The target is the biotin carboxyl carrier protein of acetyl-CoA carboxylase.

Target sequence: MDLRKLKTLIDLVAESSISELEITEAEGRVRIVKAPPPSAQPAPVAQVVQIPASQPAAAAQAPAAAAPAQQAAAPAPSRGKTVKSPMVGTLYRAPNPEADPFVTVGSTVKVGDTLCIIEAMKLMNEIESEFAGTVVEILVENGQPIEYGQPLFVIE

Starting minibinder sequence: SLSERRRRRREALMFMRILIRIGRMLKARIMALEREGSPGARAEAKRLKKTLIKVVAEMHELVEEHGDPELARMVRDFMNQ

Predicted structure:
């Protein structure tokens, strides 16, 4: 298992609230244990916050964002950024059949705004915009089956 | 070599099994939180769905990287559960 996949696994376990994951193969064993964040553990010691190397923790863990815009190449005729599907499923443009769509052409969105729902795994997964801007094109229709990586929206 | 291809395939299958286990645990937790329905549970379910989306994206990337029919079948089975 390469270091990228190992890092991805560690990040996913950290985000998933899984306390322990163990996989055993003929070639080796991988065990990841996430210690619970125990408020009780630091109760007696937390009153003695000893910072051994007093480095100011201005460490933003925002490394150079690898923001792999799919538009690293020379610009397509569209100047916008493309939101692509992260999964296979069925796309719905509204939270229910009677509601207005989350967005239409001309809508202004911010990073984190819901653009659509993809039903997959018997869950309704809200797909959030990776970009701020104006929706200039909608490449999909309500109820459309969607593939991984399929373009959905163009945002400028 | 043939031996290296077999090793890489075994490693990819192991990684896929790990991803599927994480995905199943997330799905079960999300469904339990949605049944609870409190505002805190709904917020946590929404957060976990974002992680589940990342897990599923990694599954699909692994399938594309290796082109192995067993990997594709494993993802398809998970997605249909």
């Amino acid at each position: 298992m390469d270091l990228r996949k190992l890092k991805t696994l560690i990040d996913l376990v950290a985000e998933s609230s899984i306390s322990e994951l163990e996989i055993t193969e003929a070639e080796g064993r991988v065990r990841i244990v996430k210690a619970p964040p125990p408020s009780a553990q630091p109760a007696p010691v937390a009153q003695v916050v000893q910072i051994p190397a007093s480095q100011p923790a201005a460490a933003a863990q925002a490394p150079a964002a690898a923001a792999p815009a799919q538009q690293a190449a020379a610009p397509a005729p569209s100047r916008g950024k493309t939101v692509k599907s992260p999964m296979v499923g069925t796309l719905y443009r509204a939270p229910n059949p009677e509601a207005d769509p989350f967005v239409t052409v001309g809508s202004t969105v911010k990073v984190g705004d819901t653009l659509c729902i993809i039903e997959a795994m018997k869950l309704m997964n809200e797909i959030e915009s990776e970009f701020a801007g104006t929706v200039v094109e909608i490449l999909v229709e309500n109820g459309q089956p969607i593939e991984y990586g399929q373009p959905l929206f163009v945002i400028e | 070599s043939l031996s290296e291809r077999r090793r890489r395939r075994r490693e990819a299958l192991m990684f896929m099994r790990i991803l599927i286990r994480i995905g199943r645990m997330l799905k079960a937790r999300i469904m339990a939180l949605e049944r609870e329905g409190s505002p805190g549970a709904r917020a946590e379910a929404k957060r976990l769905k974002k992680t589940l989306i990342k897990v599923v994206a990694e599954m699909h990337e692994l399938v594309e990287e290796h082109g192995d029919p067993e990997l594709a079948r494993m993802v398809r089975d998970f997605m249909n559960q």

All structures and effects on binding are computed estimates, plausible but unmeasured.

The first candidate carries Lys27Arg/Glu34Gln/Ala57Thr. Binder Lys27 hydrogen-bonds to the backbone of target Met121, while Glu34 grazes target Leu123 and Ala57 grazes target Pro86 and Tyr148. Our model estimates that these replacements boost binding, so the candidate becomes the working design. Arg27 trades the hydrogen bond for packing across target Met121 and Leu123, and Thr57 bonds to the Pro86 backbone. Either change could explain the gain.

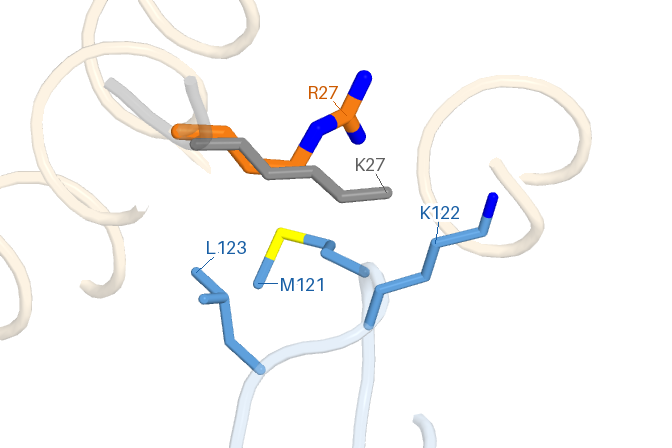
Lys27Arg is shown near target Met121, Lys122 and Leu123, with the old side chain gray, the new one orange and target residues blue. The close-ups each come from a single predicted structure, whose polar contacts are dashed; the discussion ignores those that don't recur across predictions.

Met14Leu/Phe15Tyr/Arg27Lys alters residues that touch, respectively, target Glu25, the Met1, Lys5 and Leu9 patch, and Met121 with Leu123. When it is modeled, the complex is essentially unaffected. Leu14 keeps its contact, Tyr15 loses target Leu9, and Lys27 regains its backbone bond, so these conservative changes seem tolerated. The working design stays, as it does whenever a candidate brings no gain.

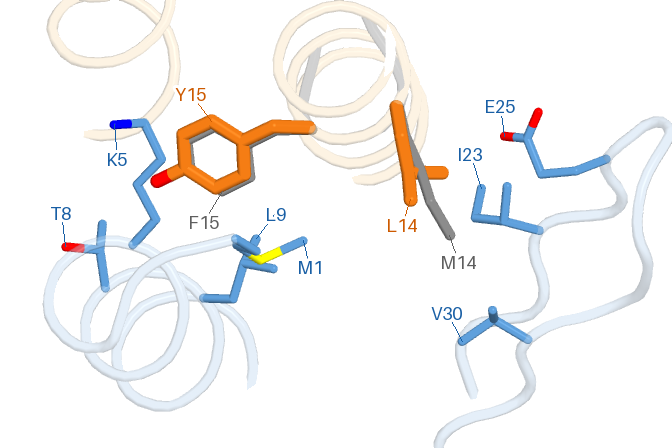
Phe15Tyr and Met14Leu are shown with target Met1, Lys5, Leu9 and Glu25.

In Arg47Phe/His60Tyr/Met79Gln, the original arginine bonds to target Glu15, the histidine touches target Met87 and Tyr148, and the methionine lies against target Met87, Val88 and Met121. In predicted binding, this is a step backward. Phe47 cannot make the arginine's hydrogen bond, and Gln79 loses both target Met87 and a backbone bond to Met121. A polar amide probably suits this hydrophobic patch poorly.

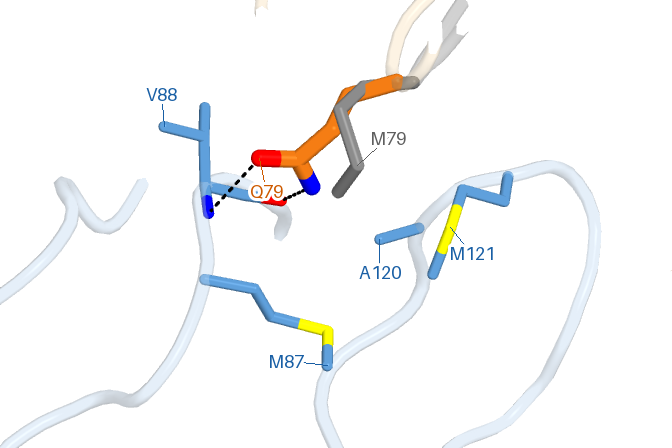
Met79Gln is shown with target Met87, Val88 and Met121.

Arg27Lys/Met31Phe/His60Tyr revisits two replacements and adds one at Met31, which touches target Lys122 and Leu123. Edited this way, the binder is expected to bind about as strongly. Phe31 retains target Leu123, and Tyr60 bonds to the backbone of target Val88. Since Tyr60 is tolerated here, the preceding loss more likely arose at binder position 47 or 79.

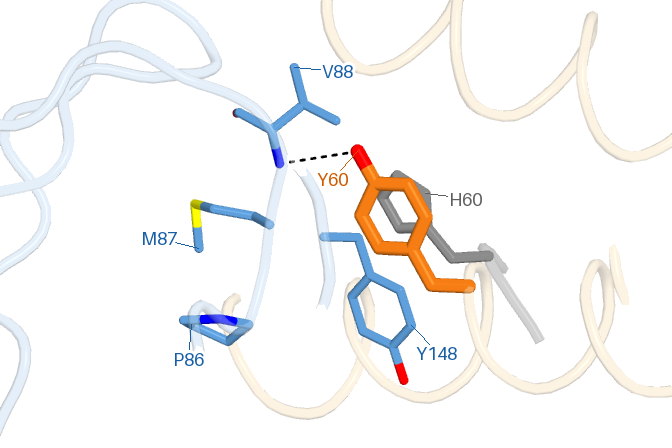
His60Tyr is shown with target Met87, Val88 and Tyr148.

Met14Trp/Gln34His/Lys49Ala/Glu64Asp removes a lysine that bonds to the backbone of target Met124 and pairs with Glu126. The other three residues meet target Glu25, Leu123 and Tyr148. Our model estimates that binding diminishes sharply. Trp14 adds target Val30, but His34 and Ala49 make no steady contact, and the shorter Asp64 scarcely reaches target Tyr148. Losing the lysine's polar links is one plausible cause.

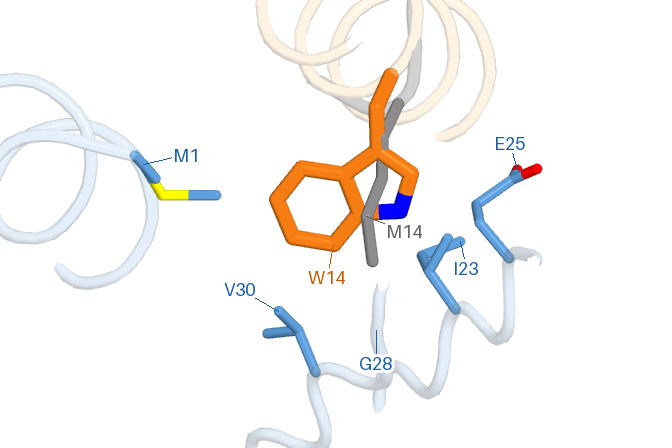
Met14Trp is shown with target Ile23, Glu25 and Val30.

Thr51Trp/His60Phe/Phe78Ile/Met79Leu changes a threonine bonded to target Glu15 and three residues that together cover target Met87, Val88, Met121 and Tyr148. The modeled complex is greatly destabilized. Trp51 loses the hydrogen bond, and neither Phe60 nor Leu79 holds target Met87. All four new residues are hydrophobic, which suggests that shape matters as well as greasiness.

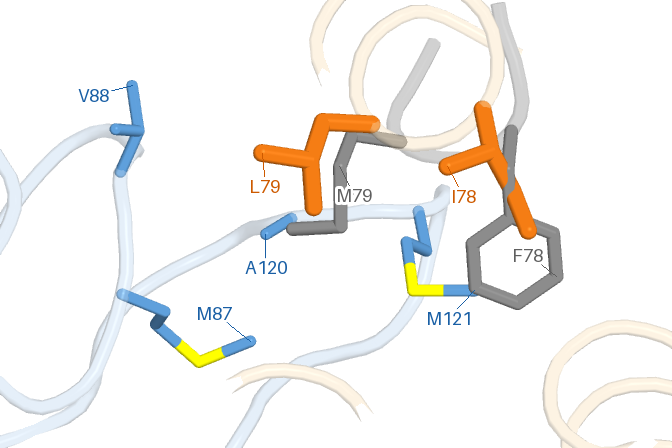
Met79Leu and Phe78Ile are shown with target Met87, Val88 and Met121.

Phe15Tyr/Arg27Lys/Thr51Val combines two familiar replacements with removal of the hydroxyl bonded to target Glu15. For predicted binding, this is neither a gain nor a loss. Tyr15 keeps the phenylalanine's contacts, and Val51, similar in shape to threonine, rests against target Glu15 and Ser16. That hydrogen bond appears dispensable.

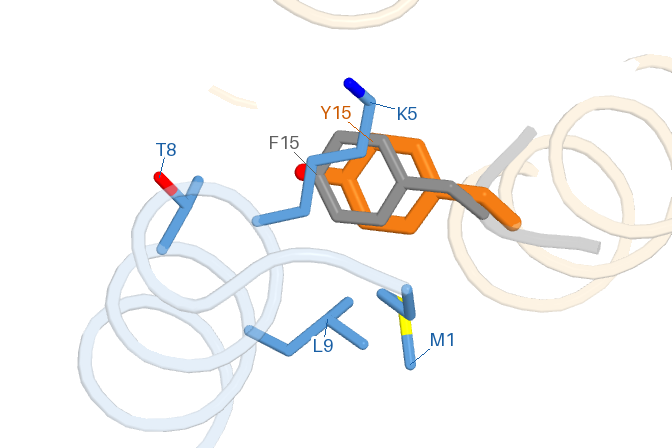
Phe15Tyr is shown with target Met1, Lys5 and Leu9.

Met14Phe/Glu61Met/Leu62Gln/Met79Ile replaces the methionines facing target Glu25 and the Met121 patch, plus residues that brush target Tyr148 and Lys5. This binder is expected to bind far less strongly. Phe14 spreads over target Met1, Ile23 and Val30, but Ile79 keeps only its backbone bond. A β-branched residue probably cannot reproduce methionine's flexible reach.

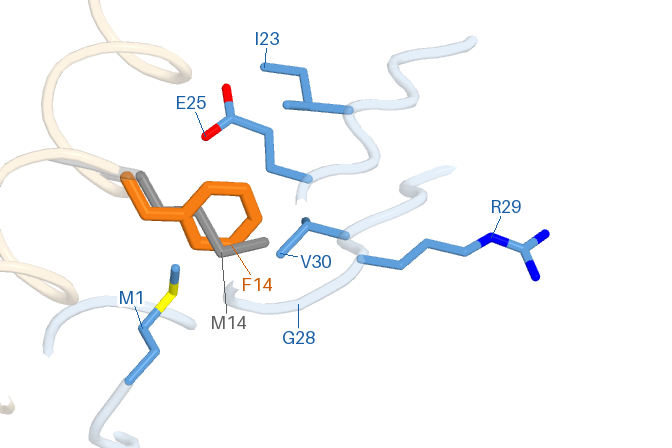
Met14Phe is shown with target Met1, Ile23, Glu25 and Val30.

Met31Phe/Thr51Leu/Lys54Leu/Thr57Met alters a contact with target Lys122 and Leu123, two polar links to target Glu15, and the bond to target Pro86. Our model estimates no real change in binding. All three polar links vanish, while Leu51 and Met57 still lie against their partners. Packing may compensate, or those links may contribute little.

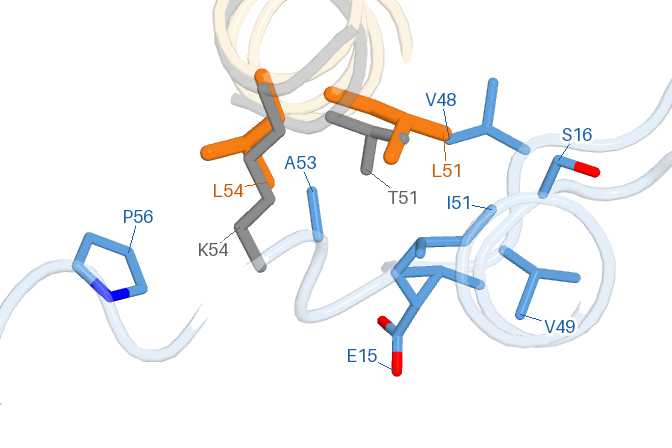
Thr51Leu and Lys54Leu are shown with target Glu15 and Ser16.

In Glu11Arg/Ile30Ala/Lys50Met/Glu65Phe, the old residues respectively bond to the target's Met1 backbone, touch its Leu123, and form salt bridges with its Glu128 and Lys5. When modeled, the complex is strongly destabilized. Arg11 and Phe65 find no steady partner, and Met50 touches target Glu128 without balancing its charge. Lost charge pairing is a likely contributor.

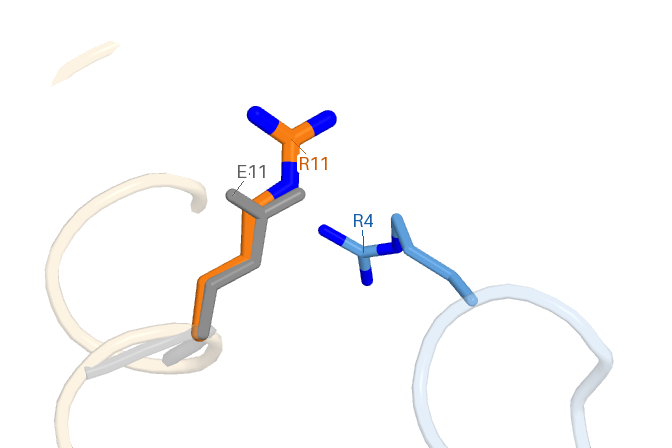
Glu11Arg is shown near target Arg4, with the old binder laid onto the new pose.

Glu44Ile/Ile53Thr/Val56Met/Glu65Asp changes a faint contact with target Ser17, packing against target Pro86 and Met121, and the bridge to target Lys5. In predicted binding, it is a large step backward. Thr53 and Met56 keep their partners, but Asp65 loses the bridge. Aspartate may be too short, and the larger Met56 may disturb binder Arg27, which leaves target Met121.

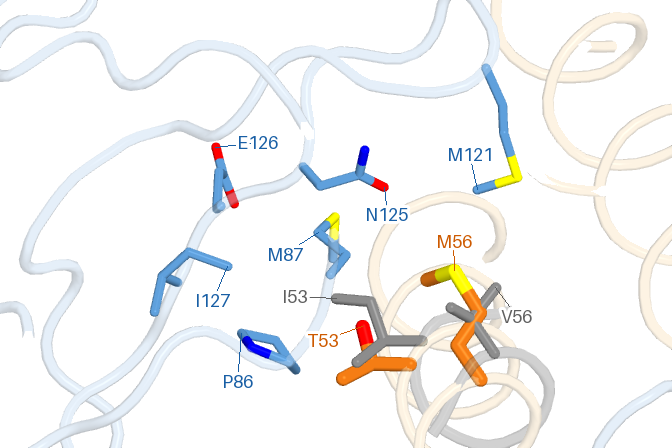
Ile53Thr and Val56Met are shown with target Pro86, Met87 and Met121.

Met25Ala/Lys46Ser/Lys50Asp/Glu64Asp shortens a residue against target Ile18, two lysines near target Glu128, and a glutamate against target Tyr148. So edited, the binder is predicted to bind much less strongly. Where Lys50 formed a salt bridge, Asp50 now sets a negative charge beside target Glu128. Repulsion probably contributes, along with the fading Tyr148 contact.

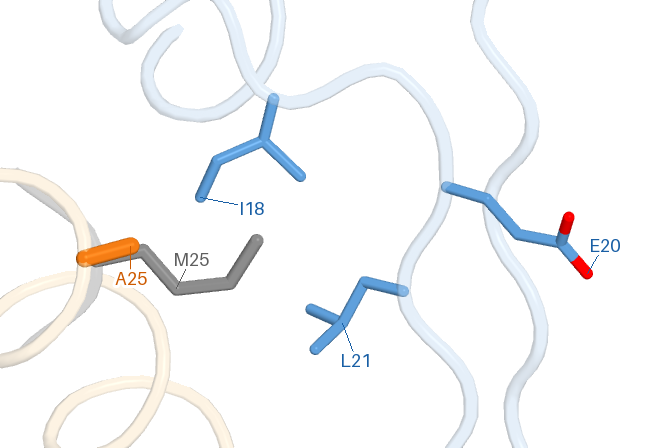
Met25Ala is shown with target Ile18, Glu20 and Leu21.

Glu11Ile/Phe15Ile/Arg47His replaces residues bonded to the target backbone at Met1 and Glu15, and the ring against target Met1, Lys5 and Leu9. Our model estimates that binding is about unchanged. All three new residues make only glancing contact, while binder Leu19 reaches target Leu9 and binder Glu58 pairs with target Lys5. These neighbors may make up the difference.

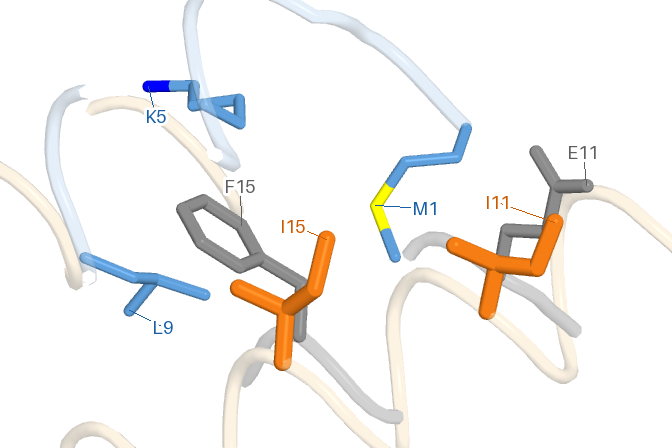
Phe15Ile and Glu11Ile are shown with target Met1, Lys5 and Leu9.

Phe15Asp/Lys49Arg/Leu52Phe changes that same ring, the lysine linking target Met124 and Glu126, and a leucine against target Met121. When modeled, the complex is about as stable, although the pose shifts. Asp15 pairs with target Lys5, and Phe52 spans target Met87, Met121 and Leu123. Arg49 loses the salt bridge but keeps the backbone bond, perhaps the more valuable link.

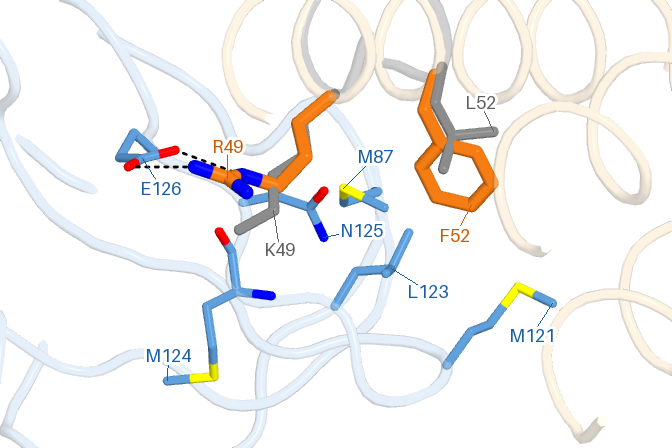
Leu52Phe and Lys49Arg are shown with target Met121, Met124 and Glu126, with the old binder laid onto the new pose.

Met14Tyr/Met25Trp/Glu61Tyr/Gln81Glu replaces methionines against target Glu25 and Ile18, and residues skimming target Tyr148 and Lys122. For predicted binding, this is a step backward. Tyr14 makes new hydrogen bonds to the target backbone, yet binder Ile22, Thr57 and His60 lose contacts. Added bulk may improve one spot while unseating others.

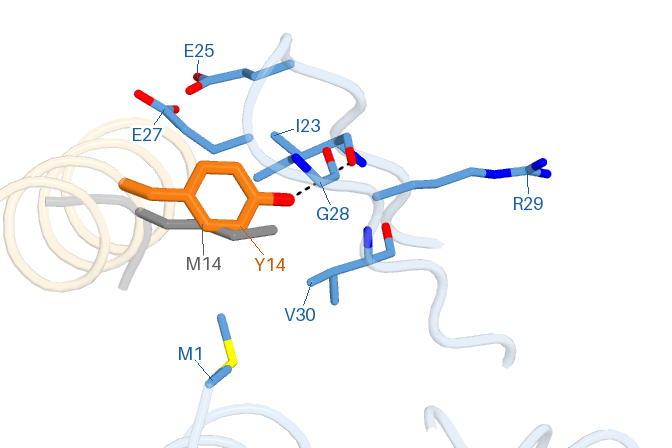
Met14Tyr is shown with target Ile23, Glu25, Gly28 and Val30.

Met31Ala/Leu62Ala/Phe78Asp changes the methionine against target Lys122 and Leu123, a leucine grazing target Lys5, and the ring against target Met121. This binder is expected to bind far less strongly. None of the new residues makes steady contact. Stripping hydrophobic cover from the target's Met121 and Leu123 is the likeliest explanation.

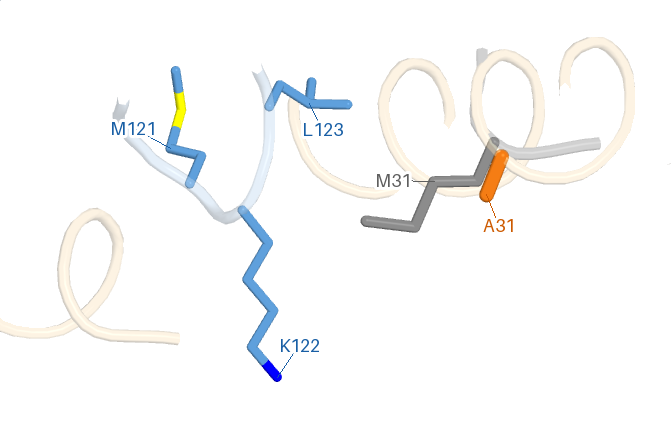
Met31Ala is shown with target Met121, Lys122 and Leu123.

Arg27Thr/Leu52Tyr/Phe78Val changes three residues that all touch target Met121. Our model estimates that binding diminishes greatly. The binder cannot be placed reliably, so no new contacts are available to explain the loss, though reshaping so much around one methionine may be responsible.

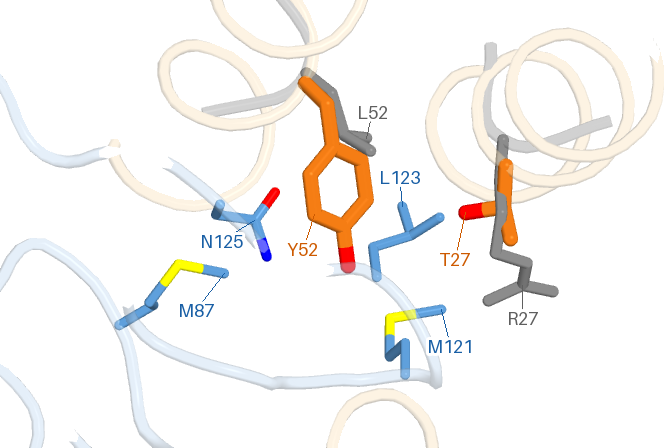
Leu52Tyr and Arg27Thr are shown with target Met87, Met121 and Leu123.

Phe15Tyr/Lys49Met/Thr51Leu/Thr57Lys alters the ring near target Lys5 and residues hydrogen-bonded to target Met124, Glu15 and Pro86. The modeled complex is severely destabilized. Met49 touches target Asn125 but loses both polar links, and Lys57 only skims the surface. Because Tyr15 and Leu51 are tolerated in other candidates, positions 49 and 57 are the likelier causes.

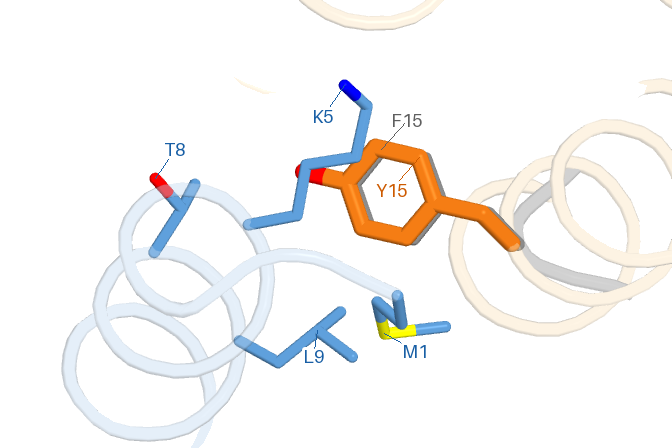
Phe15Tyr is shown with target Met1, Lys5, Thr8 and Leu9.

Arg21Ala/Met25Asn/Met31Phe/Val55Ala replaces an arginine grazing target Leu21 and Ile23, and residues against the target's Ile18, its Lys122 and Leu123, and its Leu12. In predicted binding, this is an improvement, and it becomes the working design. Asn25, Phe31 and Ala55 keep their partners, while binder Ile22 gains target Leu12 and binder Arg27 bonds to the backbone of target Met121. Smaller side chains may let the helices settle better, but no replacement can be credited alone.

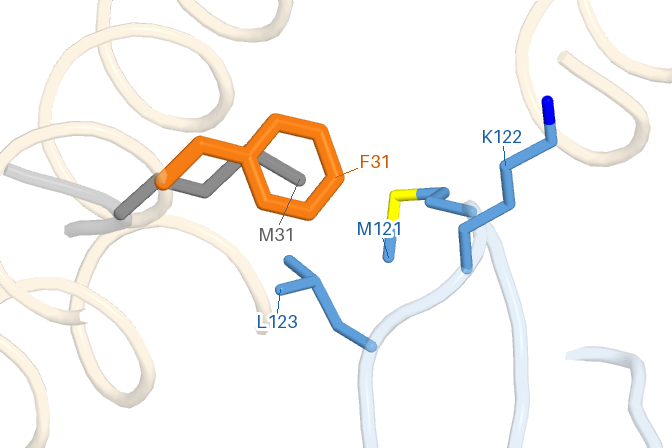
Met31Phe is shown with target Met121, Lys122 and Leu123.

The best design overall thus carries Arg21Ala/Met25Asn/Lys27Arg/Met31Phe/Glu34Gln/Val55Ala/Ala57Thr and is predicted to bind far better than the starting binder.

Final sequence: SLSERRRRRREALMFMRILIAIGRNLRARIFALQREGSPGARAEAKRLKKTLIKAVTEMHELVEEHGDPELARMVRDFMNQ

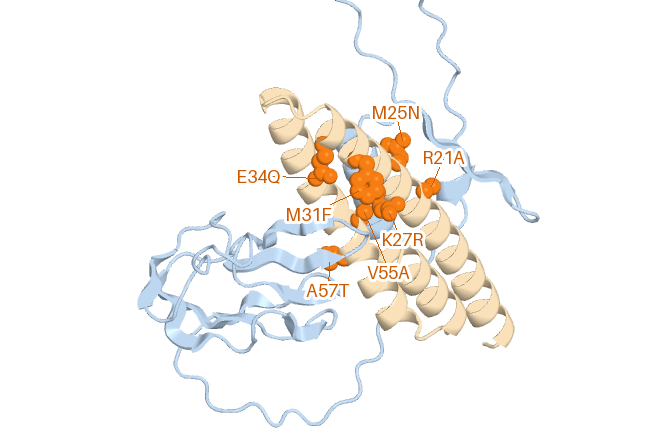
The final complex is shown with the target pale blue, the binder pale orange and side chains that differ from the start as orange spheres.

The predictions favor a binder that surrounds target Met87, Val88, Met121 and Leu123 with well-fitted hydrophobic groups: Phe78, Met79, Val56, leucine or phenylalanine at 52, and methionine or phenylalanine at 31, with arginine or lysine at 27. They also favor long charged side chains: lysine or arginine at 49 for the backbone of target Met124, Lys50 for target Glu128, Glu64 for target Tyr148, and Glu65 for target Lys5. Binder Ile18 and Ile22 cover target Leu9, Leu12 and Leu21, and smaller residues suit positions 21, 25 and 55. Thr57 offers a backbone bond that appears optional, and positions 15 and 51 accept varied chemistry.

Candidates fare worse when they put aromatic residues at 14, replace 78 or 79, remove the positive charge at 49 or 50, or shorten the glutamate at 64 or 65. Because the replacements come in groups, each of these preferences is an inference.